The target was a partial protein sequence from Malacalcyonacea, possibly a single domain.

Target sequence: MENGKIRDNQITASTQHNYGHRAPNGRLNFRAGSGRTGAWSSLRNDRNQWLQVDFQRSTIITGISTQGRTDCCNQFIQSYTISFSDDGKNFRSYKPGGMLKVFRGNSDRSSIVNRVVTPSIKARFIRIHPRVFHHHISMRAEFYGCSY

Starting nanobody, numbered sequentially along the chain: QVQLVESGGGSVQAGGSLRLSCVASGDIDSNYAFGWFRQAPGKEREGVAALIALFGPTYYADSVKGRFTVSLDNAKNTVYLQMNSLKPEDTALYYCAAQRRGYIVSFSPSDYDYWGQGTQVTVSA

Co-folded model of the target and the binder:
Amino acid sequence: MENGKIRDNQITASTQHNYGHRAPNGRLNFRAGSGRTGAWSSLRNDRNQWLQVDFQRSTIITGISTQGRTDCCNQFIQSYTISFSDDGKNFRSYKPGGMLKVFRGNSDRSSIVNRVVTPSIKARFIRIHPRVFHHHISMRAEFYGCSY
Amino acid sequence: QVQLVESGGGSVQAGGSLRLSCVASGDIDSNYAFGWFRQAPGKEREGVAALIALFGPTYYADSVKGRFTVSLDNAKNTVYLQMNSLKPEDTALYYCAAQRRGYIVSFSPSDYDYWGQGTQVTVSA
Repeated sequence: MENGKIRDNQITASTQHNYGHRAPNGRLNFRAGSGRTGAWSSLRNDRNQWLQVDFQRSTIITGISTQGRTDCCNQFIQSYTISFSDDGKNFRSYKPGGMLKVFRGNSDRSSIVNRVVTPSIKARFIRIHPRVFHHHISMRAEFYGCSY
Repeated sequence: QVQLVESGGGSVQAGGSLRLSCVASGDIDSNYAFGWFRQAPGKEREGVAALIALFGPTYYADSVKGRFTVSLDNAKNTVYLQMNSLKPEDTALYYCAAQRRGYIVSFSPSDYDYWGQGTQVTVSA
């Protein structure tokens, strides 16, 4: 995401607070400016929100980084779950060992928190589903893996 | 900016082992990904293994999975390829490559910004 190889049209969300909070702001280390805030922010603060990446091809995911919102407001997600899909329509929850994995997220708006995804996920589409948040659902993210 | 120098190639019998080294110098930080590629005579360059420097995820082509291991020594800025159970089909010129801000790596040569000169590996039957 940060290096621009995943383009803005590959990054979508369930909702956005407004156009200035749109999903492509959700790149790791994204900086506010030109009418854009320092993260993706959802419209509503409920469990139905997600940030999605379409890798455009089957990709193995082994790691995730998360950040809060950089420009103001002390907003960040404190925990999240993952879902994934091959067709962009039918999503499966990440349940290693049969149990939904709840990843621990951020505790401030600026620090990068890295999490290992073991076992790995093989999919074209991935969604981050915020669970617990501070003030508002706002985030930046990065994915680590390999595409063949 | 970034220079890559491979070493450790040579000749070995089938079933043997070799360890390739790639010393990286210049503007290196924790945001690089590294790949090992190989090219046999008359064939296209193919990806063998890749490593993401941040927390160290590794990836392998199916043809070498379970036999080859890629690793990074951050203190020496050196990427290794440990090659075990070598087969004659592994005979090739082996290249080290690097990608700046490599978070999702691939086995496509066009995705890598920097390349070494190559080191020859020859596996006898």

All structures and effects on binding described here were predicted by computer, and none was measured in an experiment.

## Variant 1: R101Y

The edit R101Y, in the binder's CDR3 loop, left predicted binding essentially unchanged. Like arginine, tyrosine lay against target N3 and made a backbone hydrogen bond to it, an interaction that need not depend on the side chain. Binder Q99 gained a hydrogen bond to target K5 without evident benefit, and the starting design remained the parent sequence.

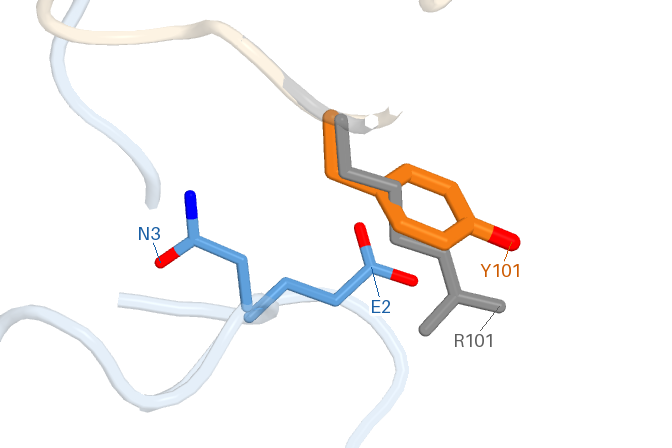
R101Y is shown with the old side chain in gray, the new one in orange, and target E2 and N3 in blue. The close-ups each come from a single predicted structure, whose polar contacts are dashed; the discussion ignores those that don't recur across predictions.

## Variant 2: I104F

With I104F in CDR3, the nanobody was far less likely to bind, by the model. Isoleucine nestled among target F55, T59, F143, Y144, G145 and C146. Phenylalanine kept these neighbors and also reached target I61, so lost contacts did not explain the drop. This largely hydrophobic patch may have suited a branched side chain better than a broad, rigid ring. I104 was retained.

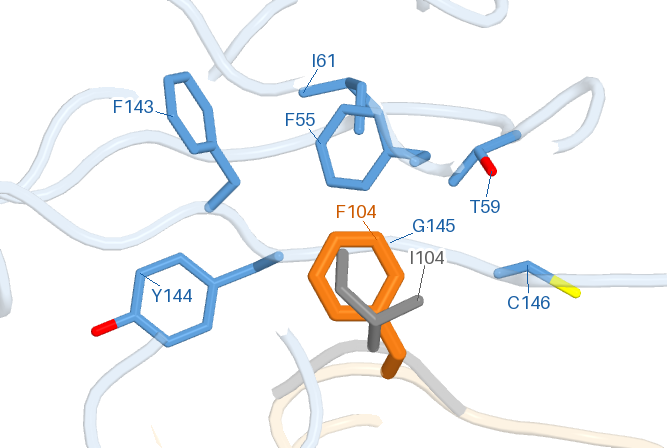
I104F is shown among target F55, T59, I61 and F143 through C146.

## Variant 3: R101H

R101H made no appreciable difference to modelled binding. Histidine preserved the backbone hydrogen bond to target N3 but lost arginine's packing against that residue. Elsewhere, target Y148 gained a backbone hydrogen bond from binder Y60 and a contact with binder F107. In this parent sequence, the side chain at 101 seemed to matter little, and the edit was not kept.

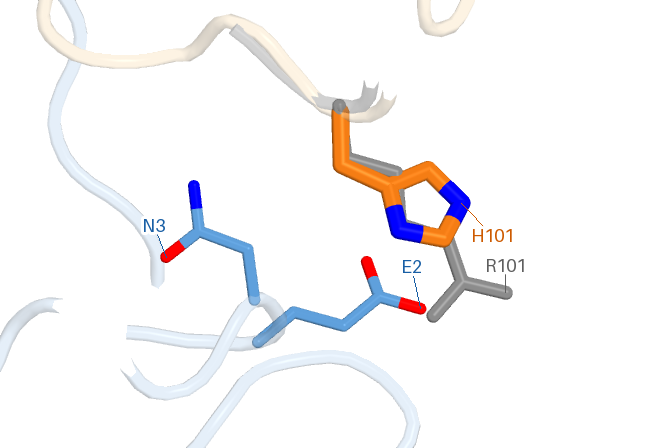
R101H appears beside target E2 and N3.

## Variant 4: Y103W

The CDR3 edit Y103W was predicted to diminish binding. Tryptophan reproduced tyrosine's hydrogen bond to target E2, its packing against E142 and Y144, and its main-chain pairing with G145. Binder Q99 also gained a hydrogen bond to target K5, and binder R101 met target E2. The contacts gave no clear cause, although the larger ring may have been harder to fit beside the target strand. The edit was dropped.

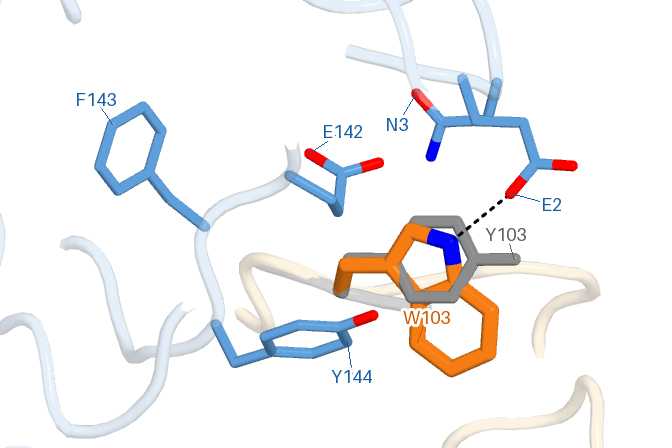
Y103W is drawn with target E2, N3, E142, F143 and Y144.

## Variant 5: Y103S

The CDR3 edit Y103S was predicted to boost binding. Serine gave up the hydrogen bond to target E2, yet still lay against target E142 and Y144 and paired with the backbone of G145. Nearby, binder Q99 came against target K5, binder R100 formed a backbone hydrogen bond to target N3, and binder R101 reached target E2.

Serine thus outperformed tyrosine, which had outperformed tryptophan. That order suggested that a small side chain let the loop settle more comfortably while the backbone held its place. The Y103S variant became the parent sequence.

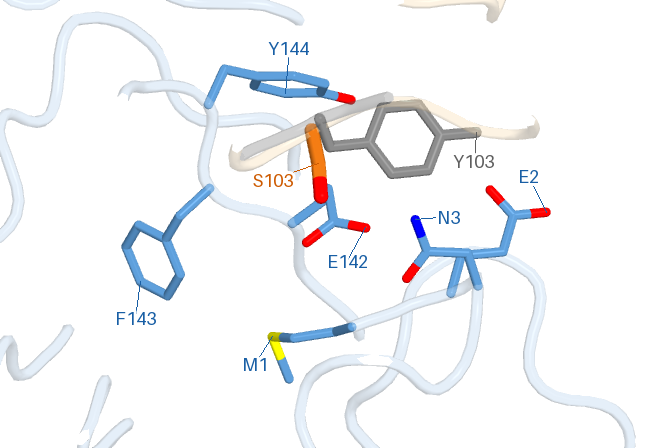
Y103S is drawn with target M1, E2, N3, E142, F143 and Y144.

## Variant 6: Y112W

Adding Y112W to the new parent sequence left the nanobody about as likely to bind, by the model. Neither aromatic residue at this CDR3 position made a lasting contact with the target, so the larger ring apparently had nothing to engage. The edit was set aside.

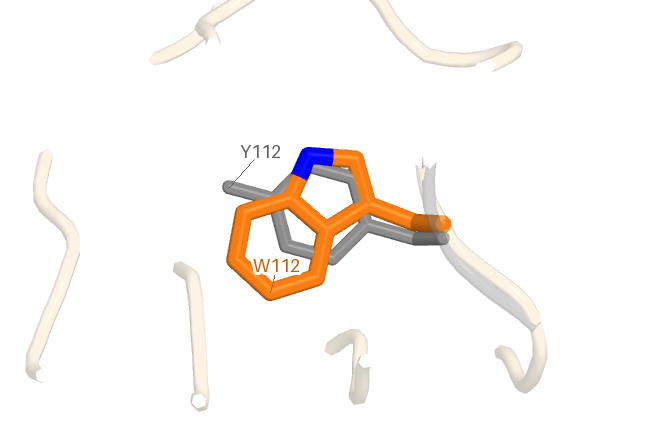
Y112W is shown with no target residue near enough to draw.

## Variant 7: S30D

Predicted binding held steady with S30D, in CDR1. Serine had no consistent partner on the target, and aspartate found none either, which probably explained why the added negative charge mattered so little. The parent sequence kept S30.

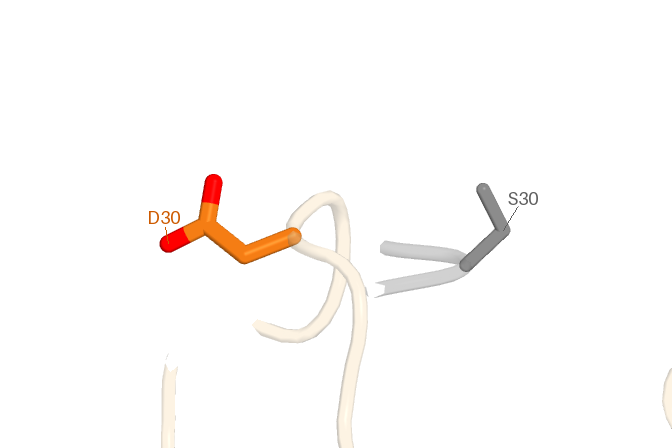
S30D is shown with the old binder overlaid on the new pose and no target residue close enough to include.

## Variant 8: V105P

V105P, in CDR3, sharply diminished predicted binding. Valine rested against target C146 while its backbone hydrogen-bonded to the backbones of target G145 and S147. Proline retained only the bond to S147.

Proline has no amide hydrogen to donate and restricts backbone shape, so it probably disrupted the pairing with this target strand. A new hydrogen bond from binder S103 to the backbone of target F143, and new packing of binder I104 against target S147, did not compensate. V105 stayed.

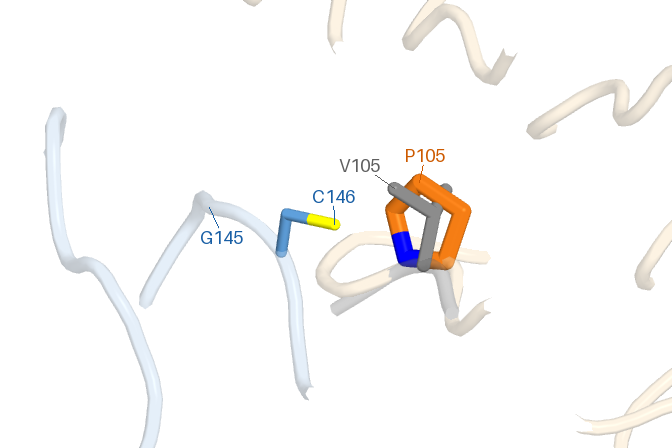
V105P appears next to target G145 and C146.

## Variant 9: S106T

The model found S106T, in CDR3, roughly neutral for binding. Serine sat against target S147, whereas threonine only grazed S147 and R57. The extra methyl group brought no firmer contact, and the edit was not carried forward.

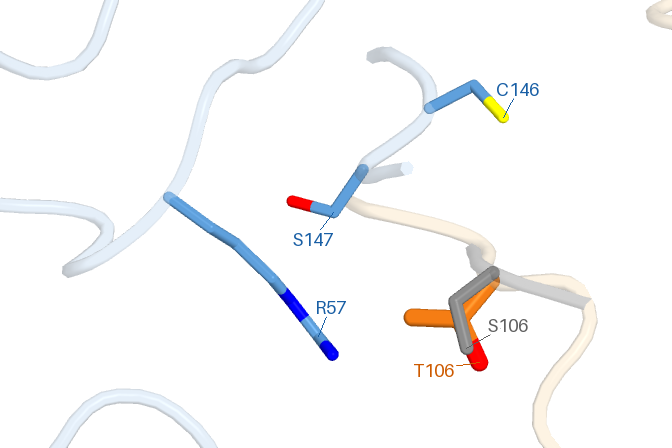
S106T is shown with target R57, C146 and S147.

## Variant 10: N31R

With N31R in CDR1, the modelled likelihood of binding hardly moved. Asparagine had no stable target contact, while arginine formed a salt bridge with target E2. Binder S103 also gained a hydrogen bond to the backbone of target F143. The cost of stripping water from the charges and ordering a flexible side chain may have offset the attraction. The parent sequence was unchanged.

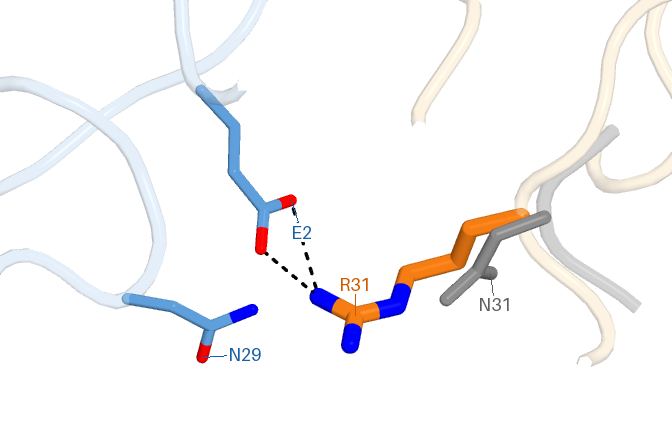
N31R is drawn with target E2 and N29.

## Variant 11: L54V

The CDR2 edit L54V had little effect on predicted binding. Leucine touched target N114 and Y144 in this parent sequence, and the shorter valine reached only Y144. The contact with N114 therefore seemed dispensable, but with nothing gained, L54 was retained.

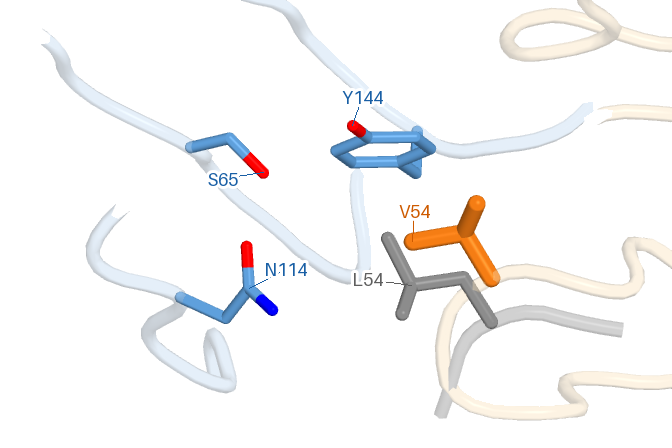
L54V appears with target S65, N114 and Y144.

## Variant 12: P57T

P57T, in CDR2, made the nanobody more likely to bind, by the model. Proline and threonine each only brushed target T62, so direct contacts did not account for the gain. Binder F55, however, now also packed against target V116. Releasing proline's backbone constraint may have let the loop seat that aromatic ring better. The edit joined Y103S in the parent sequence.

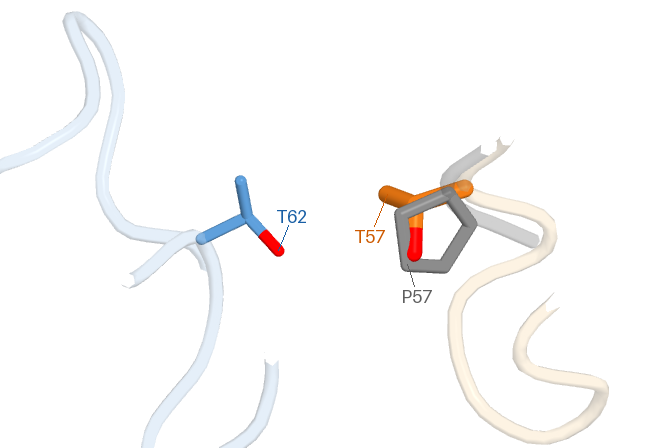
P57T is shown beside target T62.

## Variant 13: L54Y

Predicted binding fell with L54Y. In the updated parent sequence, leucine contacted only target Y144. Tyrosine kept that contact and added packing and a hydrogen bond with target N114, but binder I104 lost its contact with target C146. Accommodating the rigid ring in CDR2 may have disturbed the fit of CDR3, and the edit was discarded.

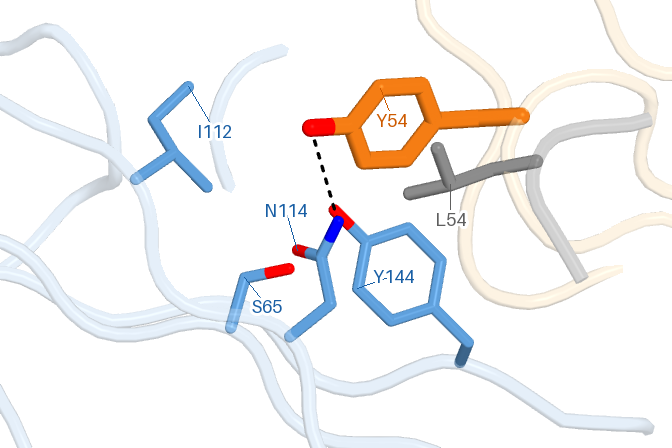
L54Y is drawn with target S65, I112, N114 and Y144.

## Variant 14: R101T

The R101T variant was less likely to bind, by the model. Threonine preserved the packing against target E2 and N3 and the backbone hydrogen bond to N3, but it could not replace the salt bridge that arginine now made with E2.

That bridge had been absent from the starting design, which could explain why tyrosine and histidine were tolerated there. A position's tolerance can change as other edits accumulate. R101 was kept.

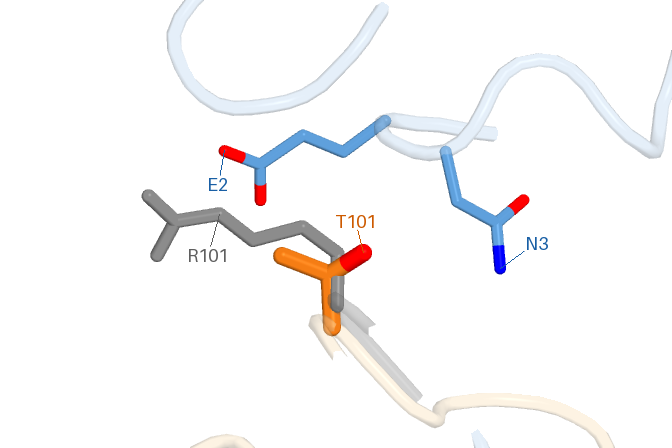
R101T appears beside target E2 and N3.

## Variant 15: L54R

L54R neither boosted nor diminished predicted binding appreciably. Arginine maintained leucine's contact with target Y144, added a hydrogen bond to it, and reached target N114. Since valine and the long, flexible arginine were both tolerated, tyrosine's difficulty seemed to lie in its shape more than its size alone. The parent sequence stayed as it was.

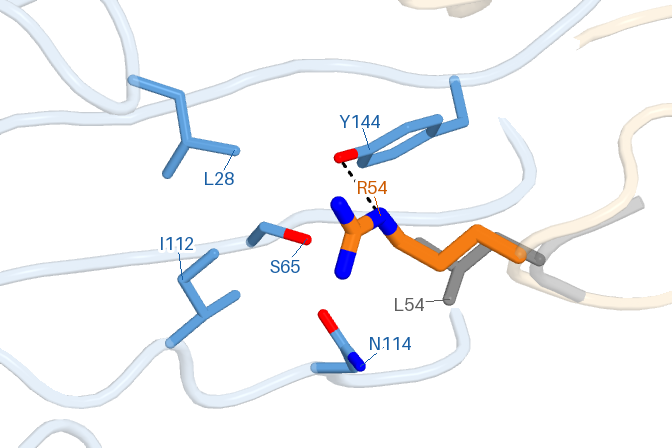
L54R is shown among target L28, S65, I112, N114 and Y144.

## Variant 16: Y59R

The model predicted that Y59R, in CDR2, would diminish binding. Tyrosine hydrogen-bonded to target T62 and lay across T62, G145, C146 and Y148. Arginine still touched C146 and Y148 and bonded to the backbone of target S147, but lost hold of T62 and G145.

The surroundings shifted too. Binder T57 gained a hydrogen bond to target T62 and contact with G145, and binder F55 reached target R115, while binder I104 and F107 parted from target F143 and Y148, respectively. Tyrosine's flat ring and hydroxyl probably fitted this surface better than a flexible, charged chain. Y59 remained.

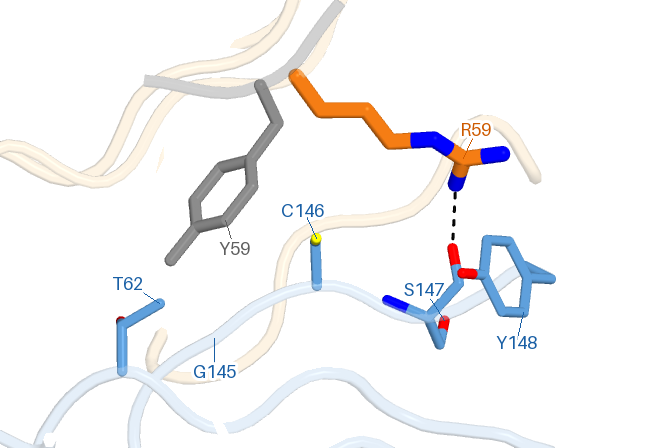
Y59R is drawn with target T62 and G145 through Y148.

## Variant 17: S110A

S110A, in CDR3, left modelled binding about where it was. Both serine and alanine made only glancing contact with target K5, suggesting that the hydroxyl contributed little. The edit was not adopted.

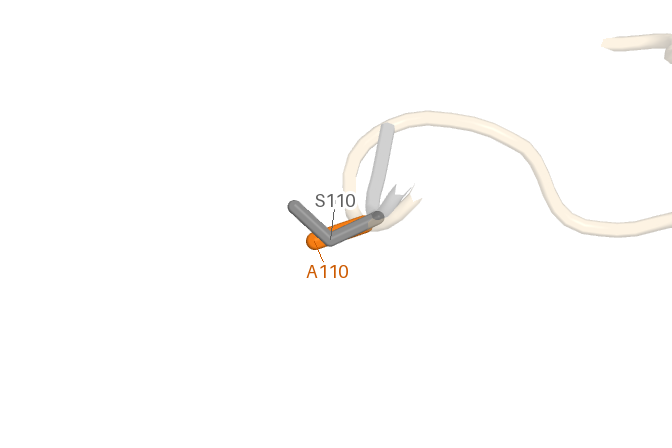
S110A is shown without target residues, as none lay close enough to draw.

## The resulting design

The best design carried P57T/Y103S. By the model, it was far more likely to bind than the starting nanobody, and its interface was predicted with confidence.

Final sequence: QVQLVESGGGSVQAGGSLRLSCVASGDIDSNYAFGWFRQAPGKEREGVAALIALFGTTYYADSVKGRFTVSLDNAKNTVYLQMNSLKPEDTALYYCAAQRRGSIVSFSPSDYDYWGQGTQVTVSA

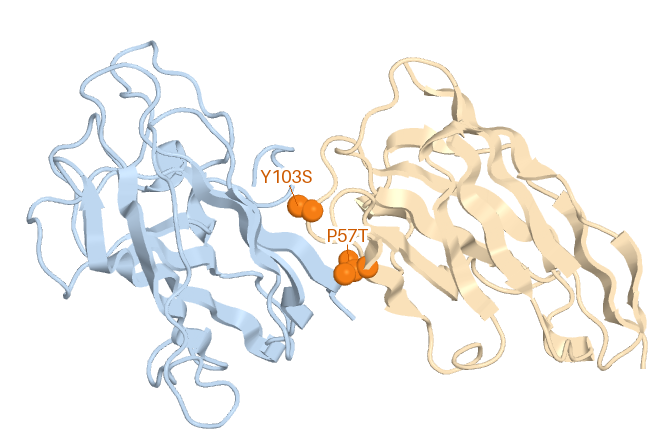
The whole final complex is shown with the target in pale blue, the binder in pale orange, and the side chains changed by P57T/Y103S as orange spheres.

## What the predictions favored

The modelled interface centered on the target's C-terminal strand, where binder S103 and V105 paired through their backbones with target G145 and, for V105, S147. The predictions favored a small residue at 103, branched aliphatic isoleucine at 104, and a residue at 105 that, like valine, could donate a backbone hydrogen bond. Binder F107 extended the packing over target C146 and Y148.

In CDR2, they favored tyrosine at 59, spanning target T62 to Y148, and threonine over proline at 57. Hydrophobic binder residues I52, L54 and F55 gathered around target Y144, with valine or arginine also tolerated at 54. Charge pairing completed the site: arginine was preferred to threonine at binder 101 once it bridged to target E2, and binder D111 and D113 formed salt bridges with target R57 and K5, respectively. These aspartates, like binder I52, F55 and F107, were never edited, so their roles rested on modelled contacts alone.

The predictions argued most strongly against phenylalanine at 104 and proline at 105, and also against large rings at 103, tyrosine at 54 and arginine at 59. The edits tried at binder positions 30, 31, 106, 110 and 112 offered no predicted gain. Overall, the model appeared to favor intact backbone pairing and side chains of the right shape over simply adding contacts.